User: The target is an AraC-type arabinose-binding/dimerisation domain-containing protein from unclassified Betaproteobacteria.

Target: MDNDLKIVRREQSARSRQHRGVLTQVIFECDALEVLRTEMDAGSAFDSLEFGDFSAVHFVIGGTPVFRTQHQSADLMPGDSIIFNDERPYTILNGAPSRSVILSILFKTFVTETRA

Starting minibinder: SNAELFRILVAIFGPEQGAEMFRSMPGARERRLRRFRELLDDLARRAPDSPPVAEARRKRREVAANPRPTAEESKDLGAALVDARDDVERRERQ

Predicted starting complex, target first:
């Protein structure tokens, strides 16, 4: 089990998704979680619905996106993070003229309880 | 596993914060899937003939029936939900 370096190129990942000006790329996965690199074009928005039934934590790597829910709005800067344990809808908006980069962790909530 | 998730949360956030986050996760999947059903029921009332709404309802049922959906299945549901909402809003604008 040796130490082969794994390089995940921005342009080549089979685990990339492009939707509505937002590019996501899986850079790590295990049973409990998945780590995504997210690039947001100027003017794009990242809707919490896009993760389906998973919870997420987001870390701003670059740019100045805005976090928004029904009840709050917050300007974010590199180094800021959003920690979600709840299903409330949210949007991350890139209203700046430059690209925003976000590192996201998806928690695979099926490892908790799936029965009512 | 729940033990694996707990250890990850504690490792990242420390024993107090990690445990608090872990305690808040039970039922989150079920609550979110219920909210998706409610959203889709509303969209179906507003646009009964929308193919994107029908597709999103089908995908939600598949994900809800699978106790261990893949990350791709969940993201596919998410994209379908956004597409359904956008289709209904487009129809309502015209």

How does it sit?

Expert: Binder Leu5, Leu9, Phe13, Met21 and Met25 cover a hydrophobic patch around target Ile83 and Phe107. Helix 3 brings arginines to target Asp53 and Glu87, while helix 5 pairs acids with target Arg15, Arg17 and Arg20. All structures and binding outcomes here are computed, not measured.

User: What does Asn2→Pro do?

Expert: It comes out ahead in the prediction and becomes the parent. In helix 1, asparagine only grazes target Val111 and Thr112, whereas proline rests against that valine, plausibly a better nonpolar match.

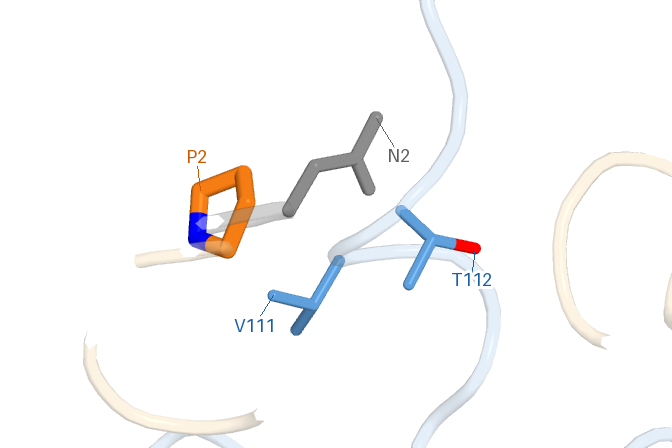
Asn2→Pro by target Val111 and Thr112, with the old side chain gray, the new orange and target residues blue. Each close-up shows one of several predicted models, with close polar atoms joined by dashes; the description keeps to bonds found in a majority of the models.

User: And Pro67→Ile + Arg68→Ala?

Expert: This mutant scores below the parent. Both loop positions keep some contact with target Phe110, but binder Leu5 and Phe13 lose aromatic partners, so the cost may be indirect.

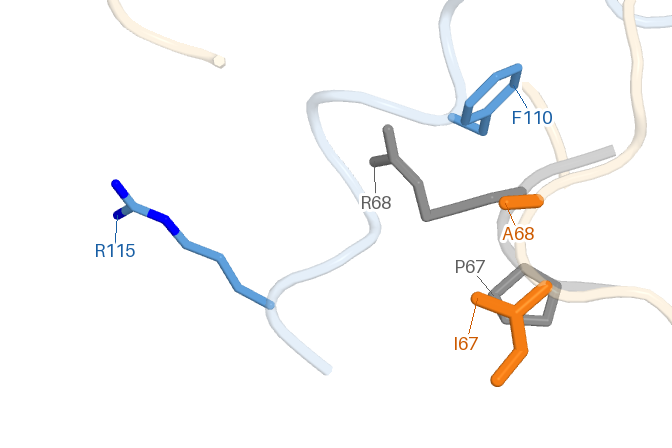
Pro67→Ile + Arg68→Ala near target Phe110 and Arg115.

User: Phe13→His + Met25→Leu + Leu39→Ile?

Expert: It falls far behind. His13 loses target Phe59, and Ile39 only brushes target Leu49. In helix 2, Met25 reaches target Phe84, Phe107, Thr109 and Thr112, whereas leucine makes only glancing contacts. Thinner hydrophobic packing probably explains it.

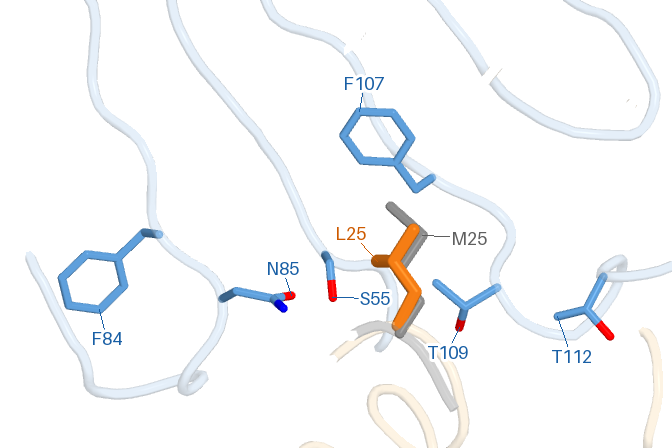
Met25→Leu among target Phe84, Phe107, Thr109 and Thr112.

User: Gly27→Ala + Arg31→Leu + Leu81→Asn?

Expert: These are predicted to destabilize the complex greatly. Leu31 gains contact with target Glu87, but position 27 loses its backbone hydrogen bond to target Glu113, and polar Asn81 leaves target Leu49. Either loss could matter.

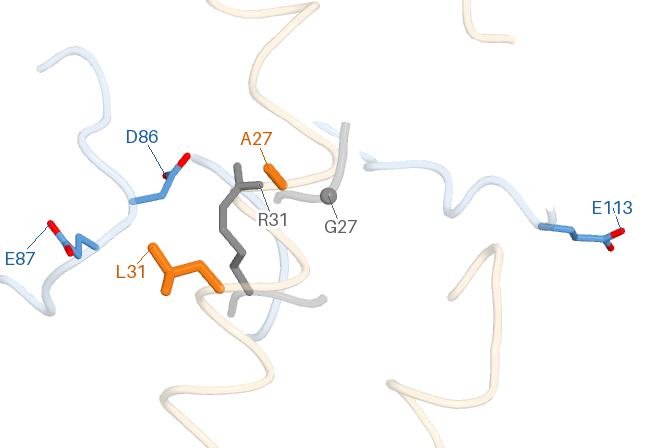
Gly27→Ala + Arg31→Leu near target Glu87 and Glu113.

User: How about Leu5→Gln + Arg32→Gln + Leu33→Phe?

Expert: It scores far below the parent. Helix 3's Arg32 hydrogen-bonds to the backbone of target Ser48, Gly52 and Phe54; glutamine bonds to target Arg88 instead. Gln5 loses target Phe107, while Phe33 stays against target Asp53. No single change can be blamed.

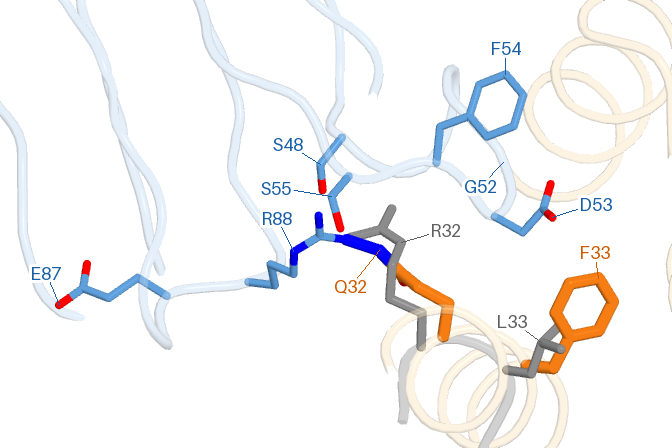
Arg32→Gln + Leu33→Phe near target Asp53, Phe54 and Arg88.

User: Ser1→Ala + Arg32→Pro?

Expert: This comes out far behind. Position 1 remains peripheral, but proline cannot donate the arginine's hydrogen bonds and probably distorts helix 3. The binder also shifts on the target.

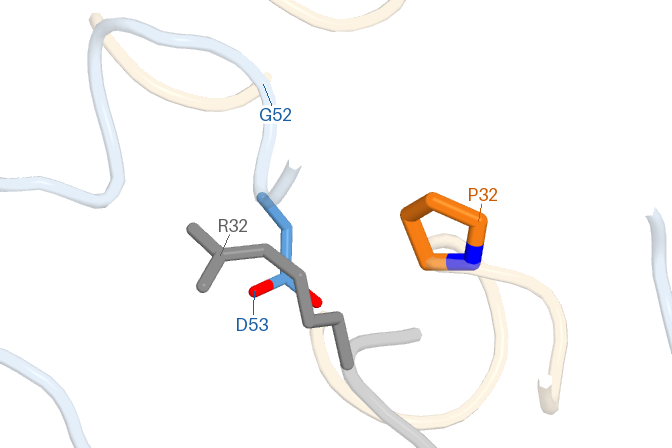
Arg32→Pro by target Gly52 and Asp53, with the old binder laid onto the new pose.

User: Pro2→Arg?

Expert: It scores about level, so Pro2 stays. Contact with target Val111 gives way to a hydrogen bond with the backbone of target Thr112, apparently an even trade.

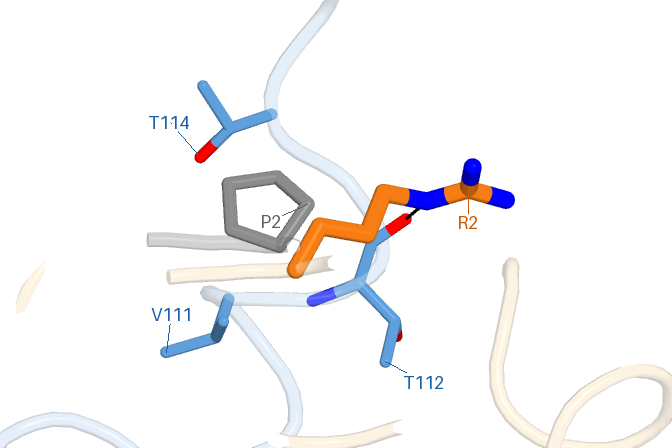
Pro2→Arg beside target Val111 and Thr112.

User: Met21→Arg + Arg32→His + Arg85→Met?

Expert: The prediction puts it behind. Arg21 trades contact with target Ile83 for hydrogen bonds to target Ser55 and Asn85. That seemingly cannot offset His32 losing the bonds to the target backbone and Met85 losing the salt bridge to target Asp47.

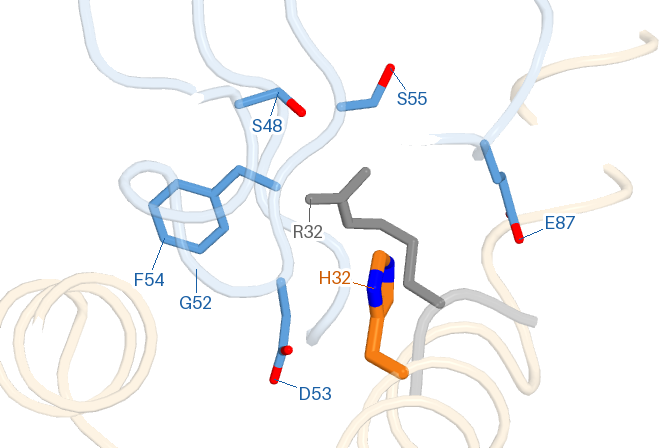
Arg32→His near target Ser48, Gly52, Asp53 and Phe54.

User: What about Phe22→Gln?

Expert: It is predicted to destabilize the complex. The helix 2 ring lies against target Thr112, while glutamine finds no lasting partner, suggesting that nonpolar bulk helps here.

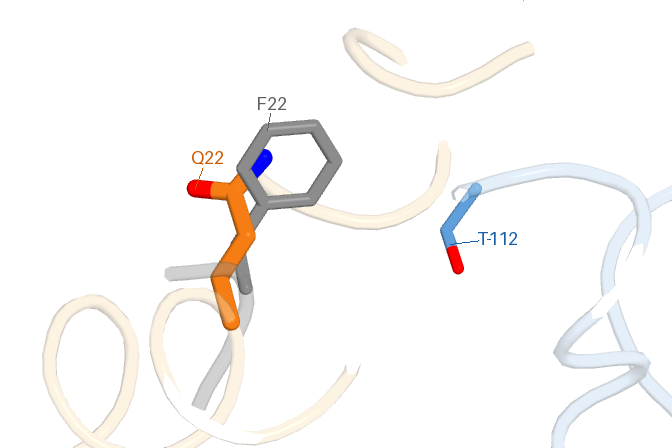
Phe22→Gln beside target Thr112.

User: Gly27→Arg + Pro69→Tyr?

Expert: It roughly ties, and the parent stays. Arg27 loses the backbone bond to target Glu113. Tyr69 leaves target Phe54 and Phe110 but hydrogen-bonds to target Asp53, which may compensate.

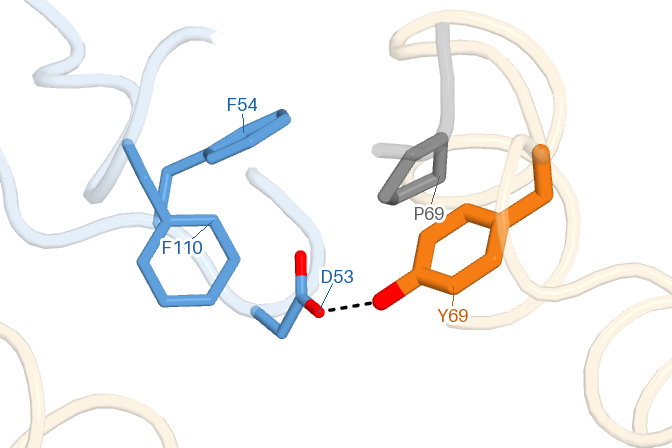
Pro69→Tyr among target Asp53, Phe54 and Phe110.

User: Ala11→Arg + Pro26→Leu?

Expert: The prediction hardly moves, so neither is kept. Position 11 has no steady partner either way, and loop position 26 exchanges target Thr112 for target Val111 and Glu113.

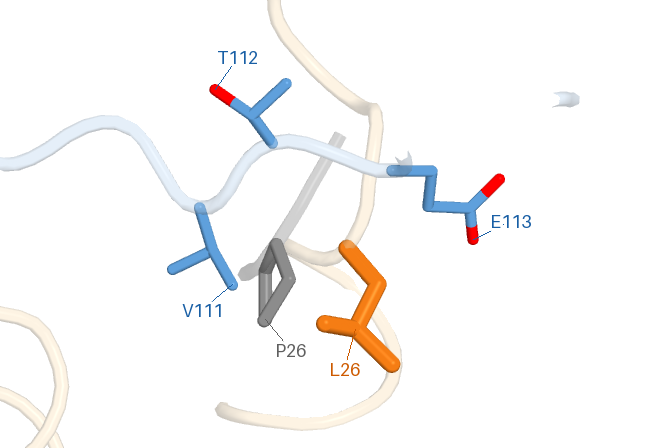
Pro26→Leu near target Val111, Thr112 and Glu113.

User: Pro26→Leu + Arg32→Lys?

Expert: This scores above the parent and replaces it. Leu26 makes the same exchange as before. Lys32 keeps the bond to target Phe54's backbone, loses the others, and lies against target Asp53 and Glu87. Since the previous Leu26 mutant ties, lysine is the likelier contributor, perhaps by placing its charge between those acids.

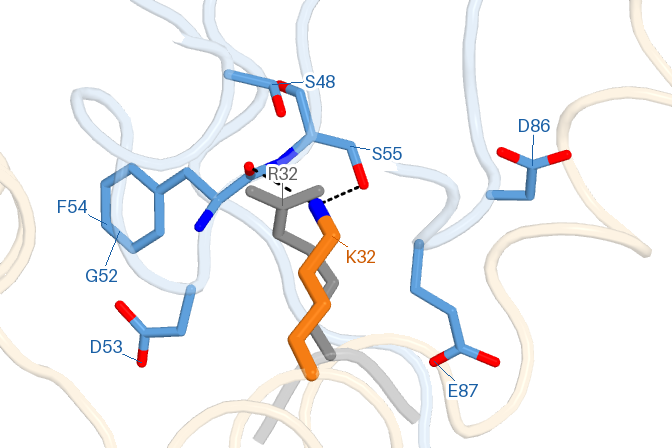
Arg32→Lys among target Asp53, Phe54 and Glu87.

User: Glu4→Arg + Lys75→Arg?

Expert: It lands far behind. Arg4 gains a salt bridge to target Asp31. Helix 5's Arg75 keeps the bridge to target Glu34, but its charge now approaches target Arg17 as well as Arg15, so repulsion may outweigh the gain.

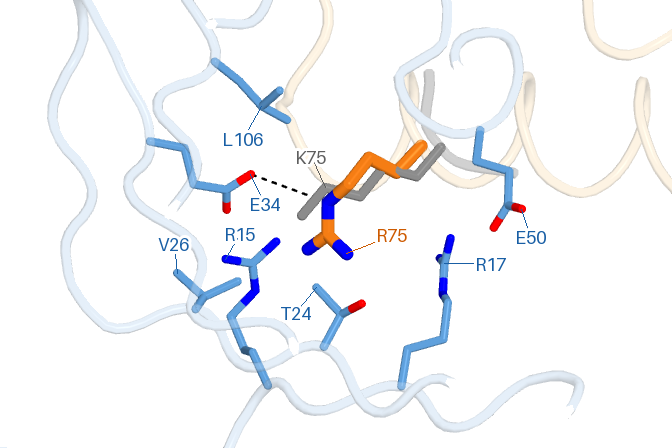
Lys75→Arg among target Arg15, Arg17 and Glu34.

User: Ser74→Ala?

Expert: It scores about the same, and serine stays. Alanine gives up hydrogen bonds to target Phe51 and Asp53 yet still touches target Phe54, so those bonds appear to add little.

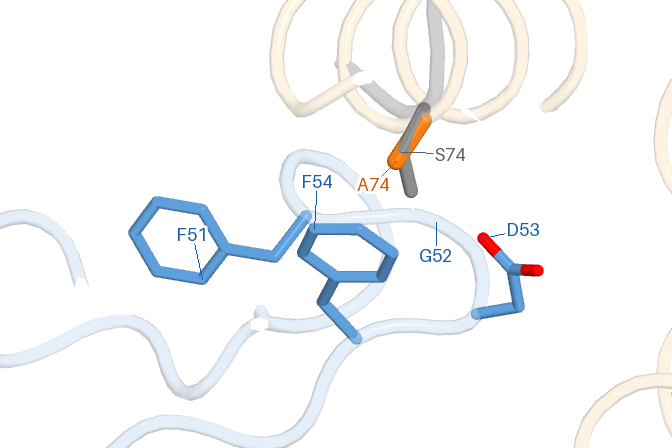
Ser74→Ala beside target Phe51, Asp53 and Phe54.

User: Ala79→Val + Ala80→Gly + Asp83→Glu?

Expert: Together they are predicted to stabilize the complex, giving a new parent. In helix 5, Val79 reaches target His19, which alanine does not. Gly80 has no steady partner, and Glu83 skims target His19 and Arg20. Valine's added packing is a plausible cause, though no mutant isolates it.

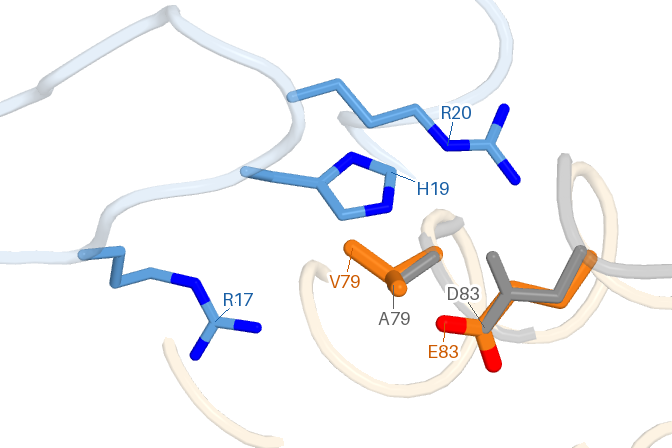
Ala79→Val + Asp83→Glu near target His19 and Arg20.

User: Arg68→Met?

Expert: It scores far below the parent. Arginine lies against target Phe110, and methionine loses that contact. A cation's attraction to the ring might contribute, although Ala68 keeps contact in the earlier mutant without any charge.

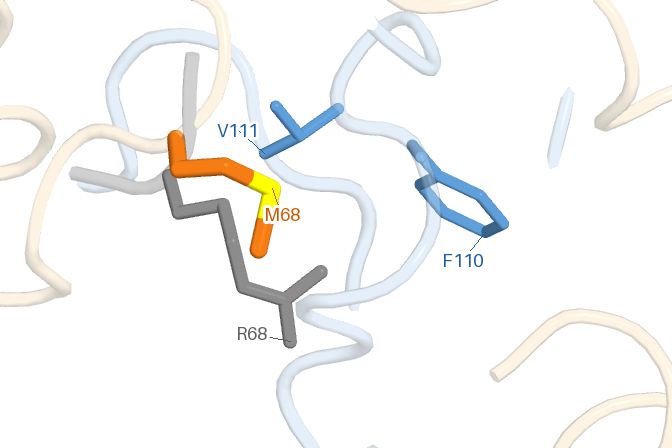
Arg68→Met beside target Phe110 and Val111.

User: Pro67→Ile + Pro69→Ile?

Expert: The pair comes out far behind. Ile67 loses a faint contact with target Phe110, and Ile69 lacks proline's fit against target Phe54 and Phe110. The rigid prolines may hold this loop in shape.

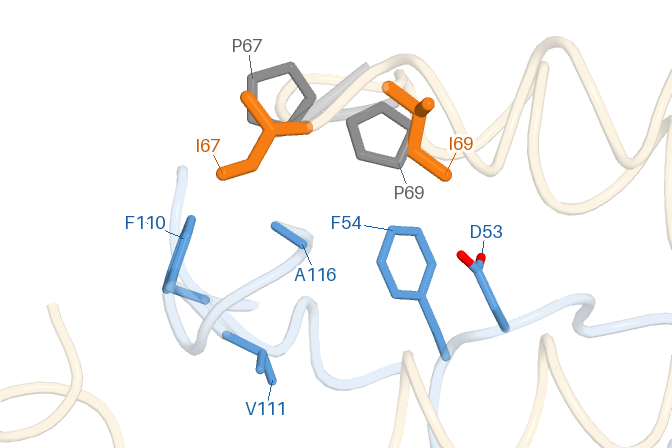
Pro67→Ile + Pro69→Ile near target Phe54 and Phe110.

User: Met21→Leu + Lys59→Leu + Lys75→Arg?

Expert: Strong destabilization is predicted. Leu21 retains target Ile83 and adds target Val57, while position 59 stays off the interface. Arg75 hydrogen-bonds to target Thr24, but loses the bridge to target Glu34 and brings its charge near target Arg17, again suggesting repulsion.

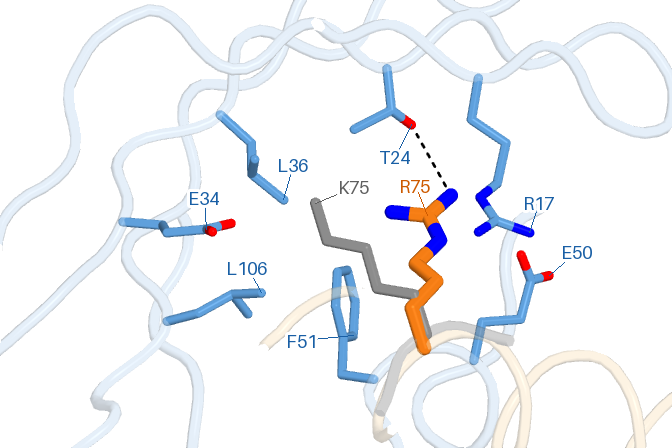
Lys75→Arg among target Arg17, Thr24 and Glu34.

User: Which design is best overall?

Expert: The one carrying Asn2→Pro + Pro26→Leu + Arg32→Lys + Ala79→Val + Ala80→Gly + Asp83→Glu. It scores far above the start, with a confidently predicted interface.

Sequence: SPAELFRILVAIFGPEQGAEMFRSMLGARERKLRRFRELLDDLARRAPDSPPVAEARRKRREVAANPRPTAEESKDLGVGLVEARDDVERRERQ

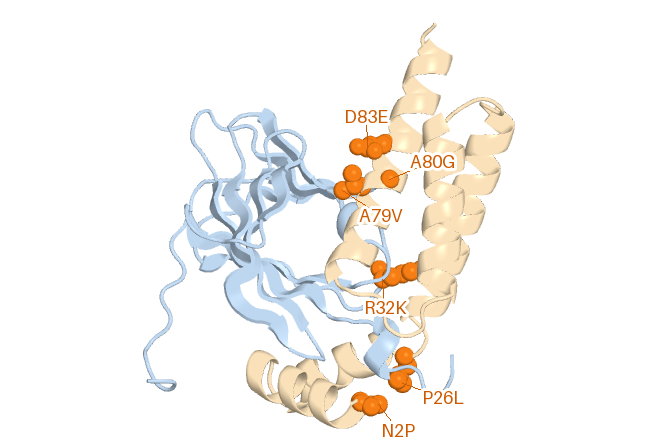
The final complex, target pale blue and binder pale orange, with side chains that differ from the start as orange spheres.

User: What does this target want from a binder?

Expert: The predictions favor hydrophobic side chains at binder positions 5, 13, 21 and 25, covering the patch around target Ile83 and Phe107, with Phe22 retained. They favor leucine at 81 against target Leu49 and, more tentatively, valine at 79 against target His19. Binder Arg68 and Pro69 suit target Phe110.

Helix 3 should offer positive charge to target Asp53 and Glu87, probably with lysine at 32. Helix 5 keeps acids at 72, 76 and 86 facing the target's arginines, and Lys75 facing target Glu34.

The predictions disfavor binder Gln22 and Met68 individually. From combined changes, they also argue against arginine at 75, isoleucine at 67, polar replacements in the hydrophobic patch, and glutamine, histidine or proline at 32.